The target is a DUF3010 family protein from Thaumasiovibrio.

Target sequence: MKICAVEIKNHEAIVVLASMEQGMMAIHDCRVTAISIPVTHTSEDLEIFQTKFAKLMEDYQVENVVIGERISKGKLAAPGLSFKLEAAIQLITALNVNVLSFEDRKASLKRNPLKMKAKDVGLKPFQEDTFTTAFAFLNMK

Starting minibinder sequence: MLSREERLRRAYAAVRRVYRILKAAGMEDERIYRVIDRLAEAISRENPSIRVFFVETEEDRLAQ

Predicted complex (target, then binder):
């Protein structure tokens, strides 16, 4: 199964393309590390973000997306923009979009600890959380 | 002619077979992983659009 893992931080969706087959995890080349939206954004900017994300998925033949959960309430809550970007992705009808809960991520990593770092597979340091989300999701079965 | 995807699938199956053989032979895990990592590197070099690594599954652990 080939997926796009996403961690939304501030005004960007940080992406990793990955697949798992026969116990081999593959990190695929991607032309971008993140898709962003202007800090001061309009509804048109959200549409552009959605279109760019959908185009990226189409170009790499990805149908399955996993988004890491963020805190939605309280002082540690992610910004409202984070959830606008999540919704924009979820509304792309061609995609199967899953949100990886904190609980499911924790359980998956406990069962199968990740022993590789993002840099070991050609990813940037800021993609570490997204790499971990991809690994946790692909190993839930 | 085999597609790129089919050649990768066969290479992945071969890596898993090597893992099982070395495990059954009683080789220490650290040495096994060094061999497996070299095989994964070779696959990555032949397929520059991906980077692959071996993941020991729960099934592999229970089979021990």
């Amino acid at each position: 199964m080939k997926i796009c893992a996403v961690e939304i931080k501030n005004h960007e969706a940080i992406v990793v393309l990955a697949s798992m087959e026969q116990g081999m995890m593959a990190i695929h080349d991607c032309r971008v590390t993140a898709i962003s939206i202007p800090v001061t954004h309009t509804s048109e900017d959200l549409e552009i973000f959605q279109t760019k994300f959908a185009k990226l998925m189409e170009d790499y033949q990805v149908e399955n997306v996993v988004i890491g959960e963020r805190i939605s309430k309280g002082k540690l809550a992610a910004p409202g923009l984070s959830f606008k970007l999540e919704a924009a992705i979820q509304l792309i009808t061609a995609l199967n979009v899953n949100v990886l809960s904190f609980e499911d991520r924790k359980a998956s990593l406990k069962r199968n600890p990740l022993k590789m770092k993002a840099k070991d597979v050609g990813l940037k340091p800021f993609q570490e959380d997204t790499f971990t989300t991809a690994f946790a999701f692909l190993n839930m079965k | 002619m085999l597609s790129r995807e089919e050649r990768l699938r066969r290479a992945y199956a071969a890596v898993r077979r090597v893992y099982r053989i070395l495990k059954a032979a009683g080789m220490e895990d650290e040495r096994i992983y060094r061999v497996i990592d070299r095989l994964a590197e070779a696959i990555s070099r032949e397929n520059p659009s991906i980077r692959v690594f071996f993941v020991e599954t729960e099934e592999d652990r229970l089979a021990q």

All structures and changes in binding described here are computed predictions, not lab measurements.

## Mutant 1: V55N

Val55, in a binder loop, rests against the target's Met20 and Phe135 and shares a backbone hydrogen bond with its Gly23. With asparagine here, the design ranks better and becomes the current lead.

Asn55 keeps the Phe135 contact, but now packs against the target's Leu114 and hydrogen-bonds to the backbone of its Pro113 and Lys115. An amide side chain can satisfy exposed backbone groups as valine cannot, which probably explains the gain, although contacts along the binder's first helix shift too.

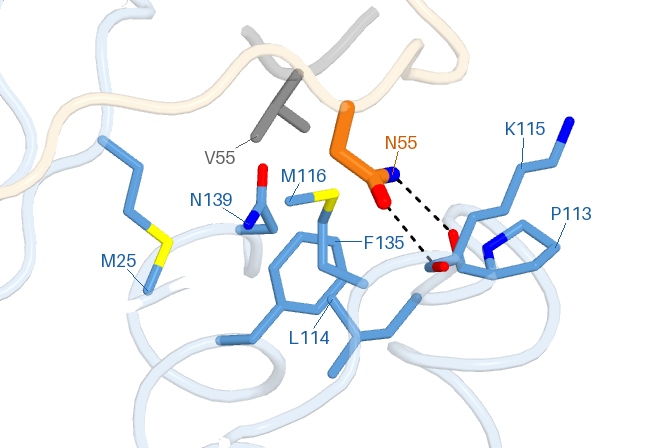
V55N, with the old side chain in gray, the new one in orange and target residues in blue, including Pro113, Leu114, Lys115 and Phe135. The close-ups each come from a single predicted structure, whose polar contacts are dashed; a bond that most other predictions lack is treated as absent in the text.

## Mutant 2: I36V

Ile36 sits in the binder's second helix and has no steady contact with the target. Trimming it to valine gives a mutant that ranks far worse than the current lead.

Val36 makes no steady contact either, yet elsewhere the binder's Arg16 loses its hydrogen bond to the target's Gly23, and its Phe53 leaves the target's Ile27. The missing methyl group may matter for the binder's internal packing, but the contacts offer no direct explanation.

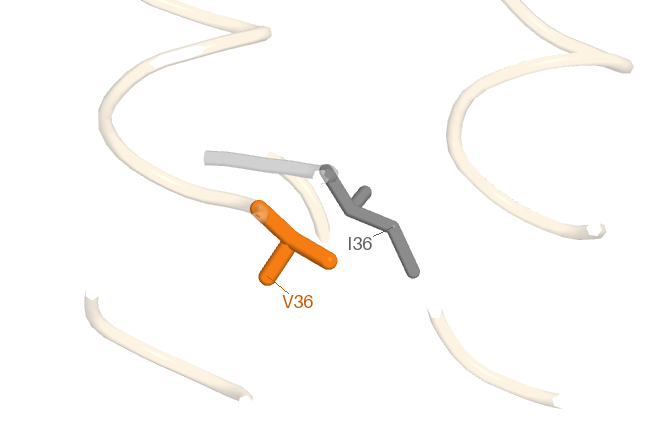
I36V, with no target residue near enough to show.

## Mutant 3: I50V

The same trim now falls on Ile50, which lies in the binder's strand against the target's Ala26 and His28. This mutant ranks far worse.

Val50 still touches His28 but no longer reaches Ala26, and the binder's Phe53 and Asn55 also lose some packing. Both side chains suit a strand, so the likely difference is isoleucine's extra reach.

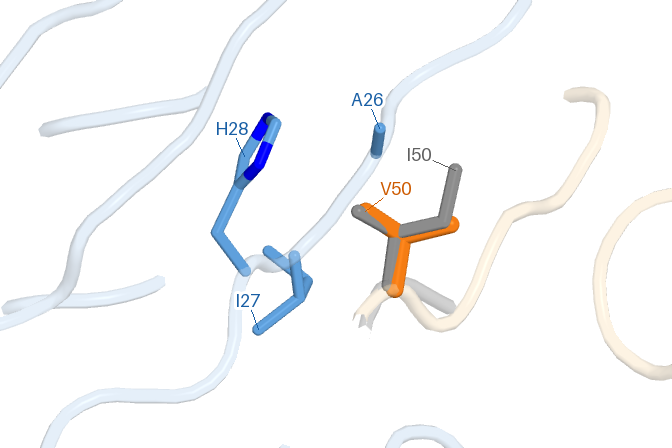
I50V beside the target's Ala26, Ile27 and His28.

## Mutant 4: V52Q

Further along the binder's strand, Val52 leans on the target's Met24. Glutamine in its place ranks far worse.

The complex is too uncertain for new contacts to be read. Plausibly, a long polar side chain is a poor substitute for a compact hydrophobic one that favors strands and sits comfortably beside methionine.

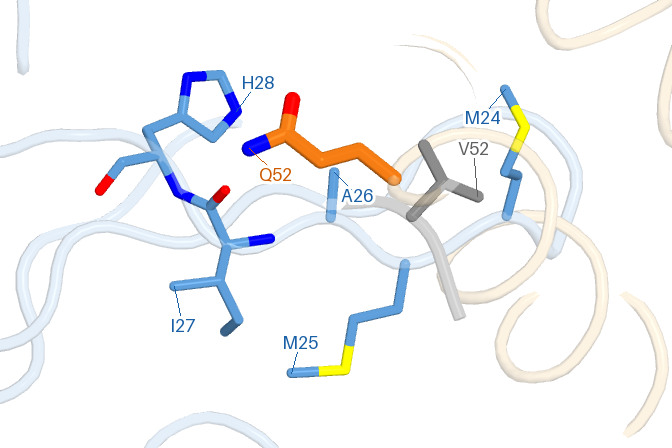
V52Q laid onto the current lead's pose, beside target residues Met24 through His28.

## Mutant 5: E58Q

The binder's loop residue Glu58 touches the target's Arg111 and uses its own backbone to hydrogen-bond to the target's Asn112. Removing the charge with glutamine leaves the ranking about the same, and Glu58 stays.

Gln58 retains the hydrogen bond and gives up the Arg111 contact, suggesting that neither that contact nor the charge contributes much.

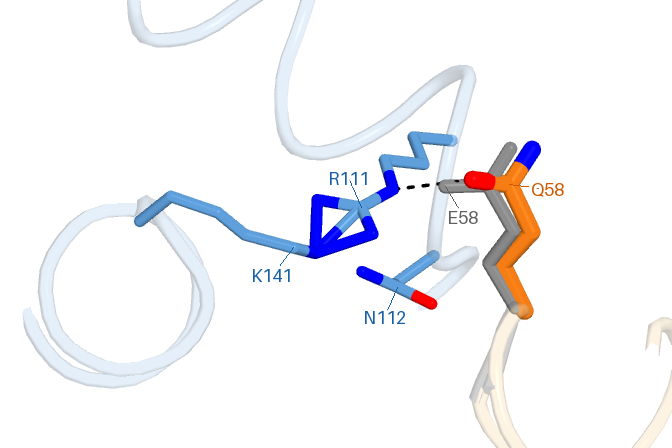
E58Q near the target's Arg111, Asn112 and Lys141.

## Mutant 6: A13Y

Ala13, on the binder's first helix, has no lasting contact with the target in the current lead. Swapping in tyrosine makes the design rank better, so A13Y/V55N takes over as the current lead.

Tyr13 reaches across to hydrogen-bond to the backbone of the target's Glu21 and to lie against its Gln22 and Met24. The benefit probably comes from combining a broad ring, which covers surface that alanine leaves open, with a hydroxyl that can find a polar partner.

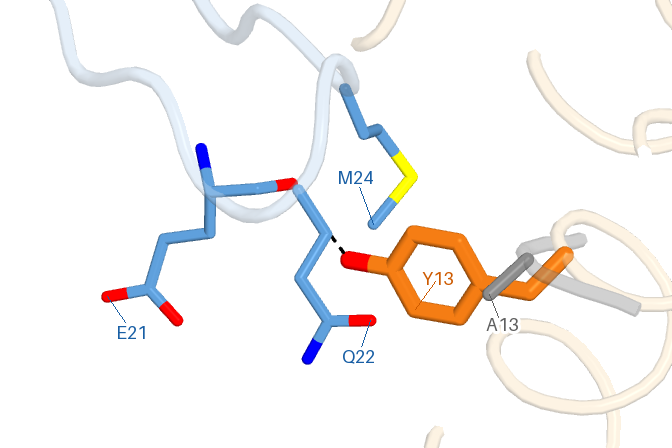
A13Y with the target's Glu21, Gln22 and Met24.

## Mutant 7: E58L

In the new lead, the binder's Glu58 meets the target through its backbone hydrogen bond to Asn112. A leucine at this position ranks worse.

Leu58 has no steady contact, and the nearby binder residues Thr57 and Arg61 lose their contacts with the target's Asn112 and Arg111, respectively. Since neutral glutamine is tolerated, the problem is more likely a hydrophobic side chain repositioning the loop than the loss of charge.

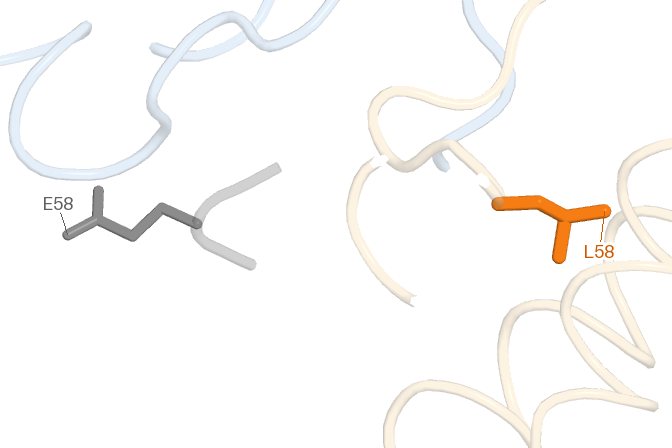
E58L, with the earlier binder laid onto the new pose and no target residue close enough to show.

## Mutant 8: N55V

This mutation restores the binder's original valine in place of Asn55, which bonds to the target's backbone at Pro113 and Lys115 and touches its Leu114 and Phe135. The reversal ranks far worse.

Val55 returns to its old target partners, Met20, Gly23 and Phe135. The result supports the idea that asparagine's hydrogen bonds are worth more than that arrangement, even with Tyr13 present in the binder.

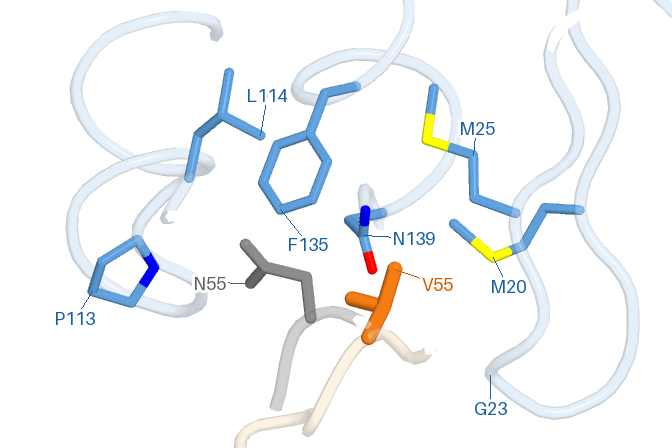
N55V among target residues including Met20, Gly23, Pro113, Leu114 and Phe135.

## Mutant 9: E58D

Aspartate shortens the binder's Glu58, whose backbone bonds to the target's Asn112, while preserving its charge. The ranking barely moves, and the mutation is not kept.

Asp58 holds that bond and adds packing and a salt bridge with the target's Arg111. Salt bridges at a protein surface compete with water, which may be why this one brings no clear benefit.

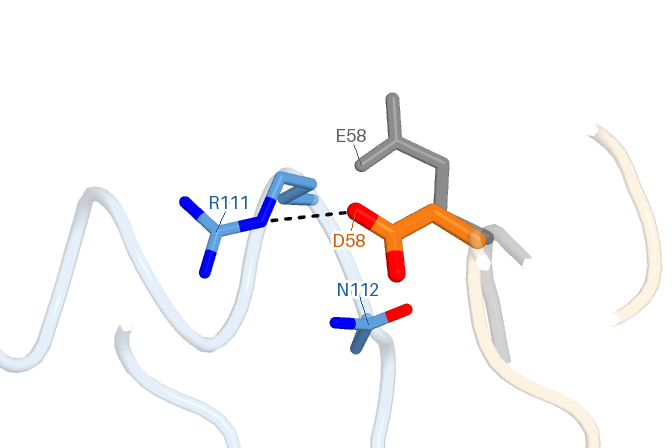
E58D next to the target's Arg111 and Asn112.

## Mutant 10: I50V with Tyr13 present

Valine again replaces Ile50, which still touches the target's Ala26 and His28, this time in a binder carrying Tyr13. It ranks far worse than the current lead.

As before, Val50 keeps His28 and loses Ala26. Little else changes, apart from the binder's Thr57 leaving the target's Asn112. Seeing the same local loss in both backgrounds strengthens the case that reaching Ala26 matters.

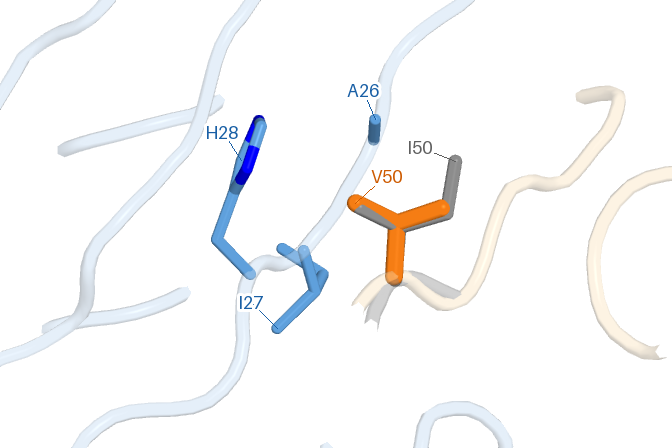
I50V in the Tyr13 binder, with the target's Ala26, Ile27 and His28.

## Mutant 11: F54G

Phe54, in the loop after the binder's strand, only grazes the target's Met116. Without its side chain, the design ranks far worse.

No reliable arrangement of the complex emerges, and such a light contact hardly explains the drop. The ring may support the binder's own fold, or glycine may loosen the backbone that positions its neighbors Phe53 and Asn55.

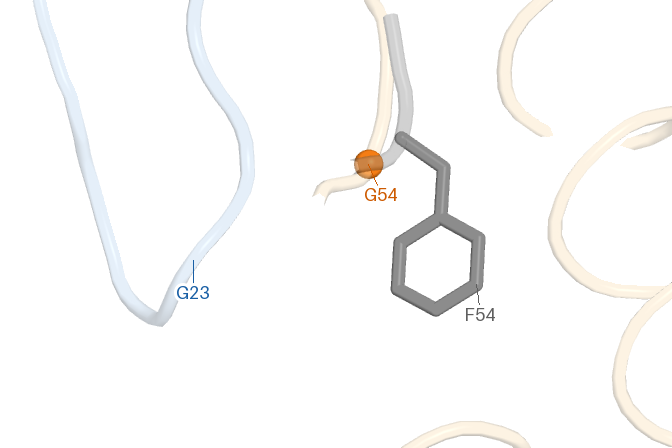
F54G near the target's Gly23.

## Mutant 12: R51K

Arg51, in the binder's strand, pairs backbone to backbone with the target's Ile27 and touches its Val121. Lysine ranks about level with it, so the current lead keeps arginine.

Lys51 makes the same contacts. Backbone pairing needs no particular side-chain tip, and either residue's long hydrocarbon stem can presumably lie against Val121.

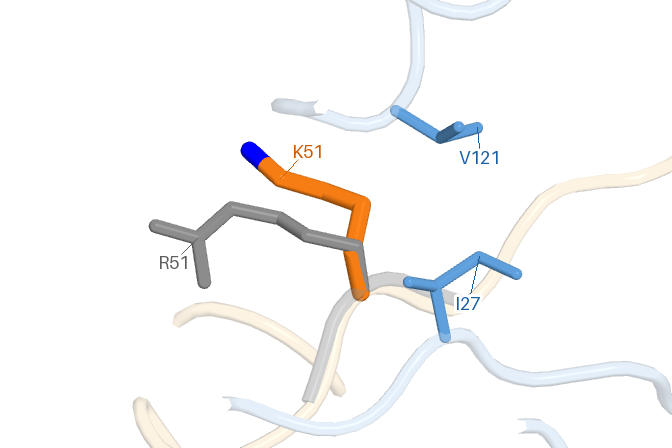
R51K with the target's Ile27 and Val121.

## Mutant 13: S49G

Just before the binder's strand, Ser49 shares a backbone hydrogen bond with the target's Asp29. Changing it to glycine makes no real difference to the ranking, and serine stays.

Gly49 forms the same bond, so the serine side chain appears dispensable.

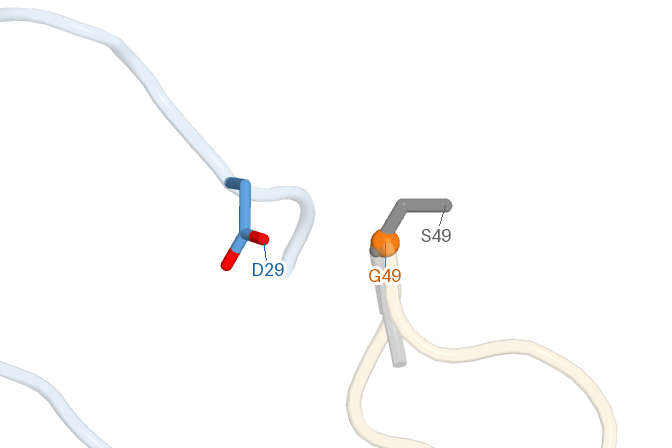
S49G beside the target's Asp29.

## Mutant 14: F53L

The binder's Phe53 nestles among the target's Met25, Ile27, Met116, Val121 and Phe131, and its backbone pairs with that of Met25. The leucine mutant ranks worse.

Leu53 preserves the hydrogen bond and most of the packing but loses Ile27. Leucine has suitable chemistry for this hydrophobic pocket, yet it probably fills the space less completely than the aromatic ring.

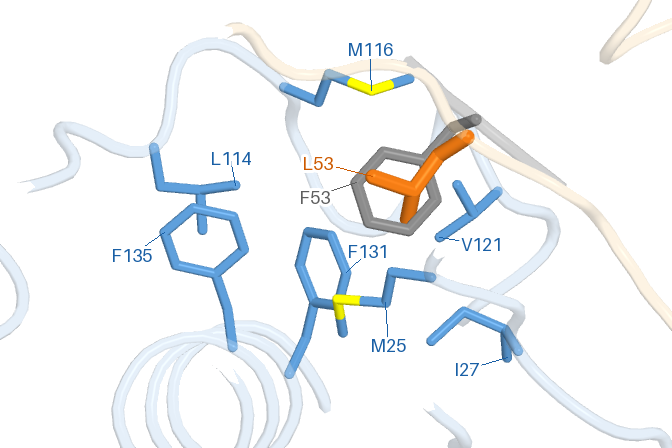
F53L among target residues including Met25, Ile27, Met116, Val121 and Phe131.

## Mutant 15: S49D

Back at the binder's Ser49, the backbone partner of the target's Asp29, aspartate introduces a negative charge. The ranking is essentially unchanged, and the current lead stands.

Asp49 maintains the backbone bond despite sitting close to the like charge of Asp29. Together with the glycine result, this suggests that the main chain does the work here.

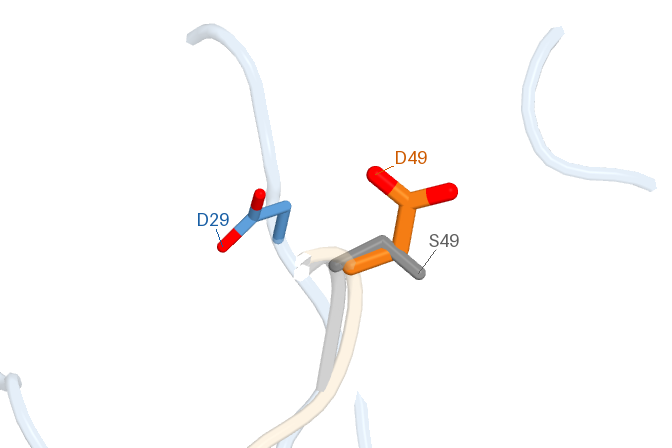
S49D beside the target's Asp29.

## Mutant 16: Y12M

Tyr12, on the binder's first helix, lies against the target's Met24. Putting methionine there yields a design that ranks far worse.

Met12 still touches Met24 and also reaches the target's Glu21. However, the binder's Arg9 and Tyr13 both come off Met24, and Tyr13 loses its hydrogen bond to the Glu21 backbone. The rigid ring at position 12 may seat the helix so that its neighbors can make those contacts.

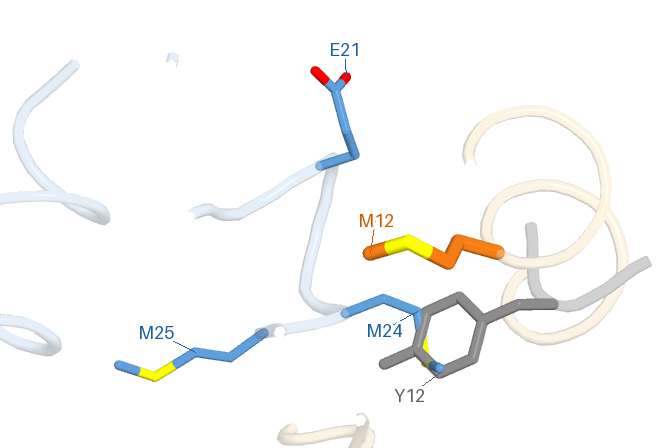
Y12M, with the earlier binder laid onto the new pose, near the target's Glu21, Met24 and Met25.

## Mutant 17: R16A

One turn along the same binder helix, Arg16 hydrogen-bonds to the backbone of the target's Gly23. Cut back to alanine, the mutant ranks far worse.

Ala16 has no steady contact, and the binder's Ile50 and Phe53 lose their packing with the target's Ala26 and Ile27, respectively. Arginine's long side chain likely acts as a tether that helps align the wider interface.

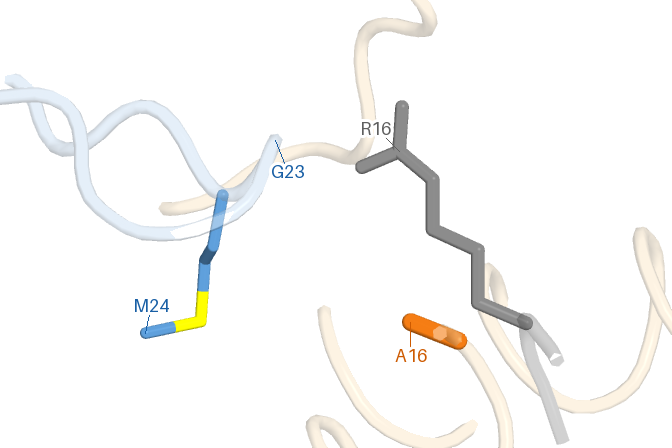
R16A near the target's Gly23 and Met24.

## What this target wants from a binder

The best design overall is A13Y/V55N, which ranks far better than the starting binder and has a confidently predicted interface.

Final sequence: MLSREERLRRAYYAVRRVYRILKAAGMEDERIYRVIDRLAEAISRENPSIRVFFNETEEDRLAQ

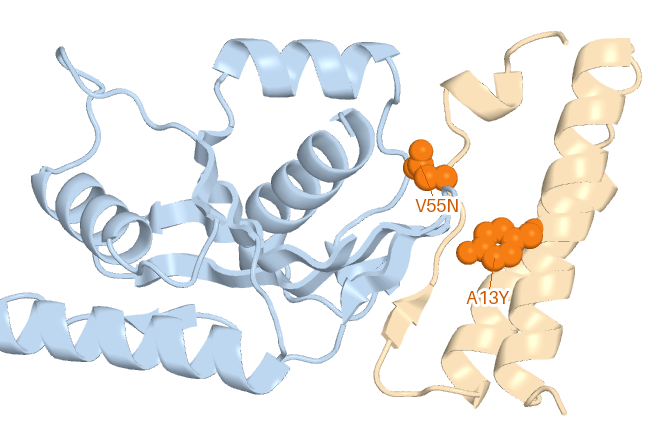
The final complex, with the target in pale blue, the binder in pale orange and the binder's Tyr13 and Asn55 side chains as orange spheres.

The predictions favor a binder whose backbone at positions 49, 51 and 53 pairs with the target's Asp29, Ile27 and Met25. Along that stretch they prefer well-fitted hydrophobic side chains: Ile50 to reach the target's Ala26, Val52 against its Met24, and Phe53 in the pocket lined by its Ile27 and Phe131.

On either side, predicted binding benefits from side chains that hydrogen-bond to the target's backbone: Tyr13 to Glu21, Arg16 to Gly23, and Asn55 to Pro113 and Lys115. The binder's Tyr12 adds a ring against the target's Met24.

There is more freedom at binder positions 49, which accepts glycine or aspartate, 51, which accepts lysine, and 58, which accepts glutamine or aspartate. The predictions argue against smaller side chains at 16, 50 and 53, methionine at 12, glutamine at 52, valine at 55 and leucine at 58. They also favor keeping the binder's Ile36 and Phe54, even though these make little or no contact with the target.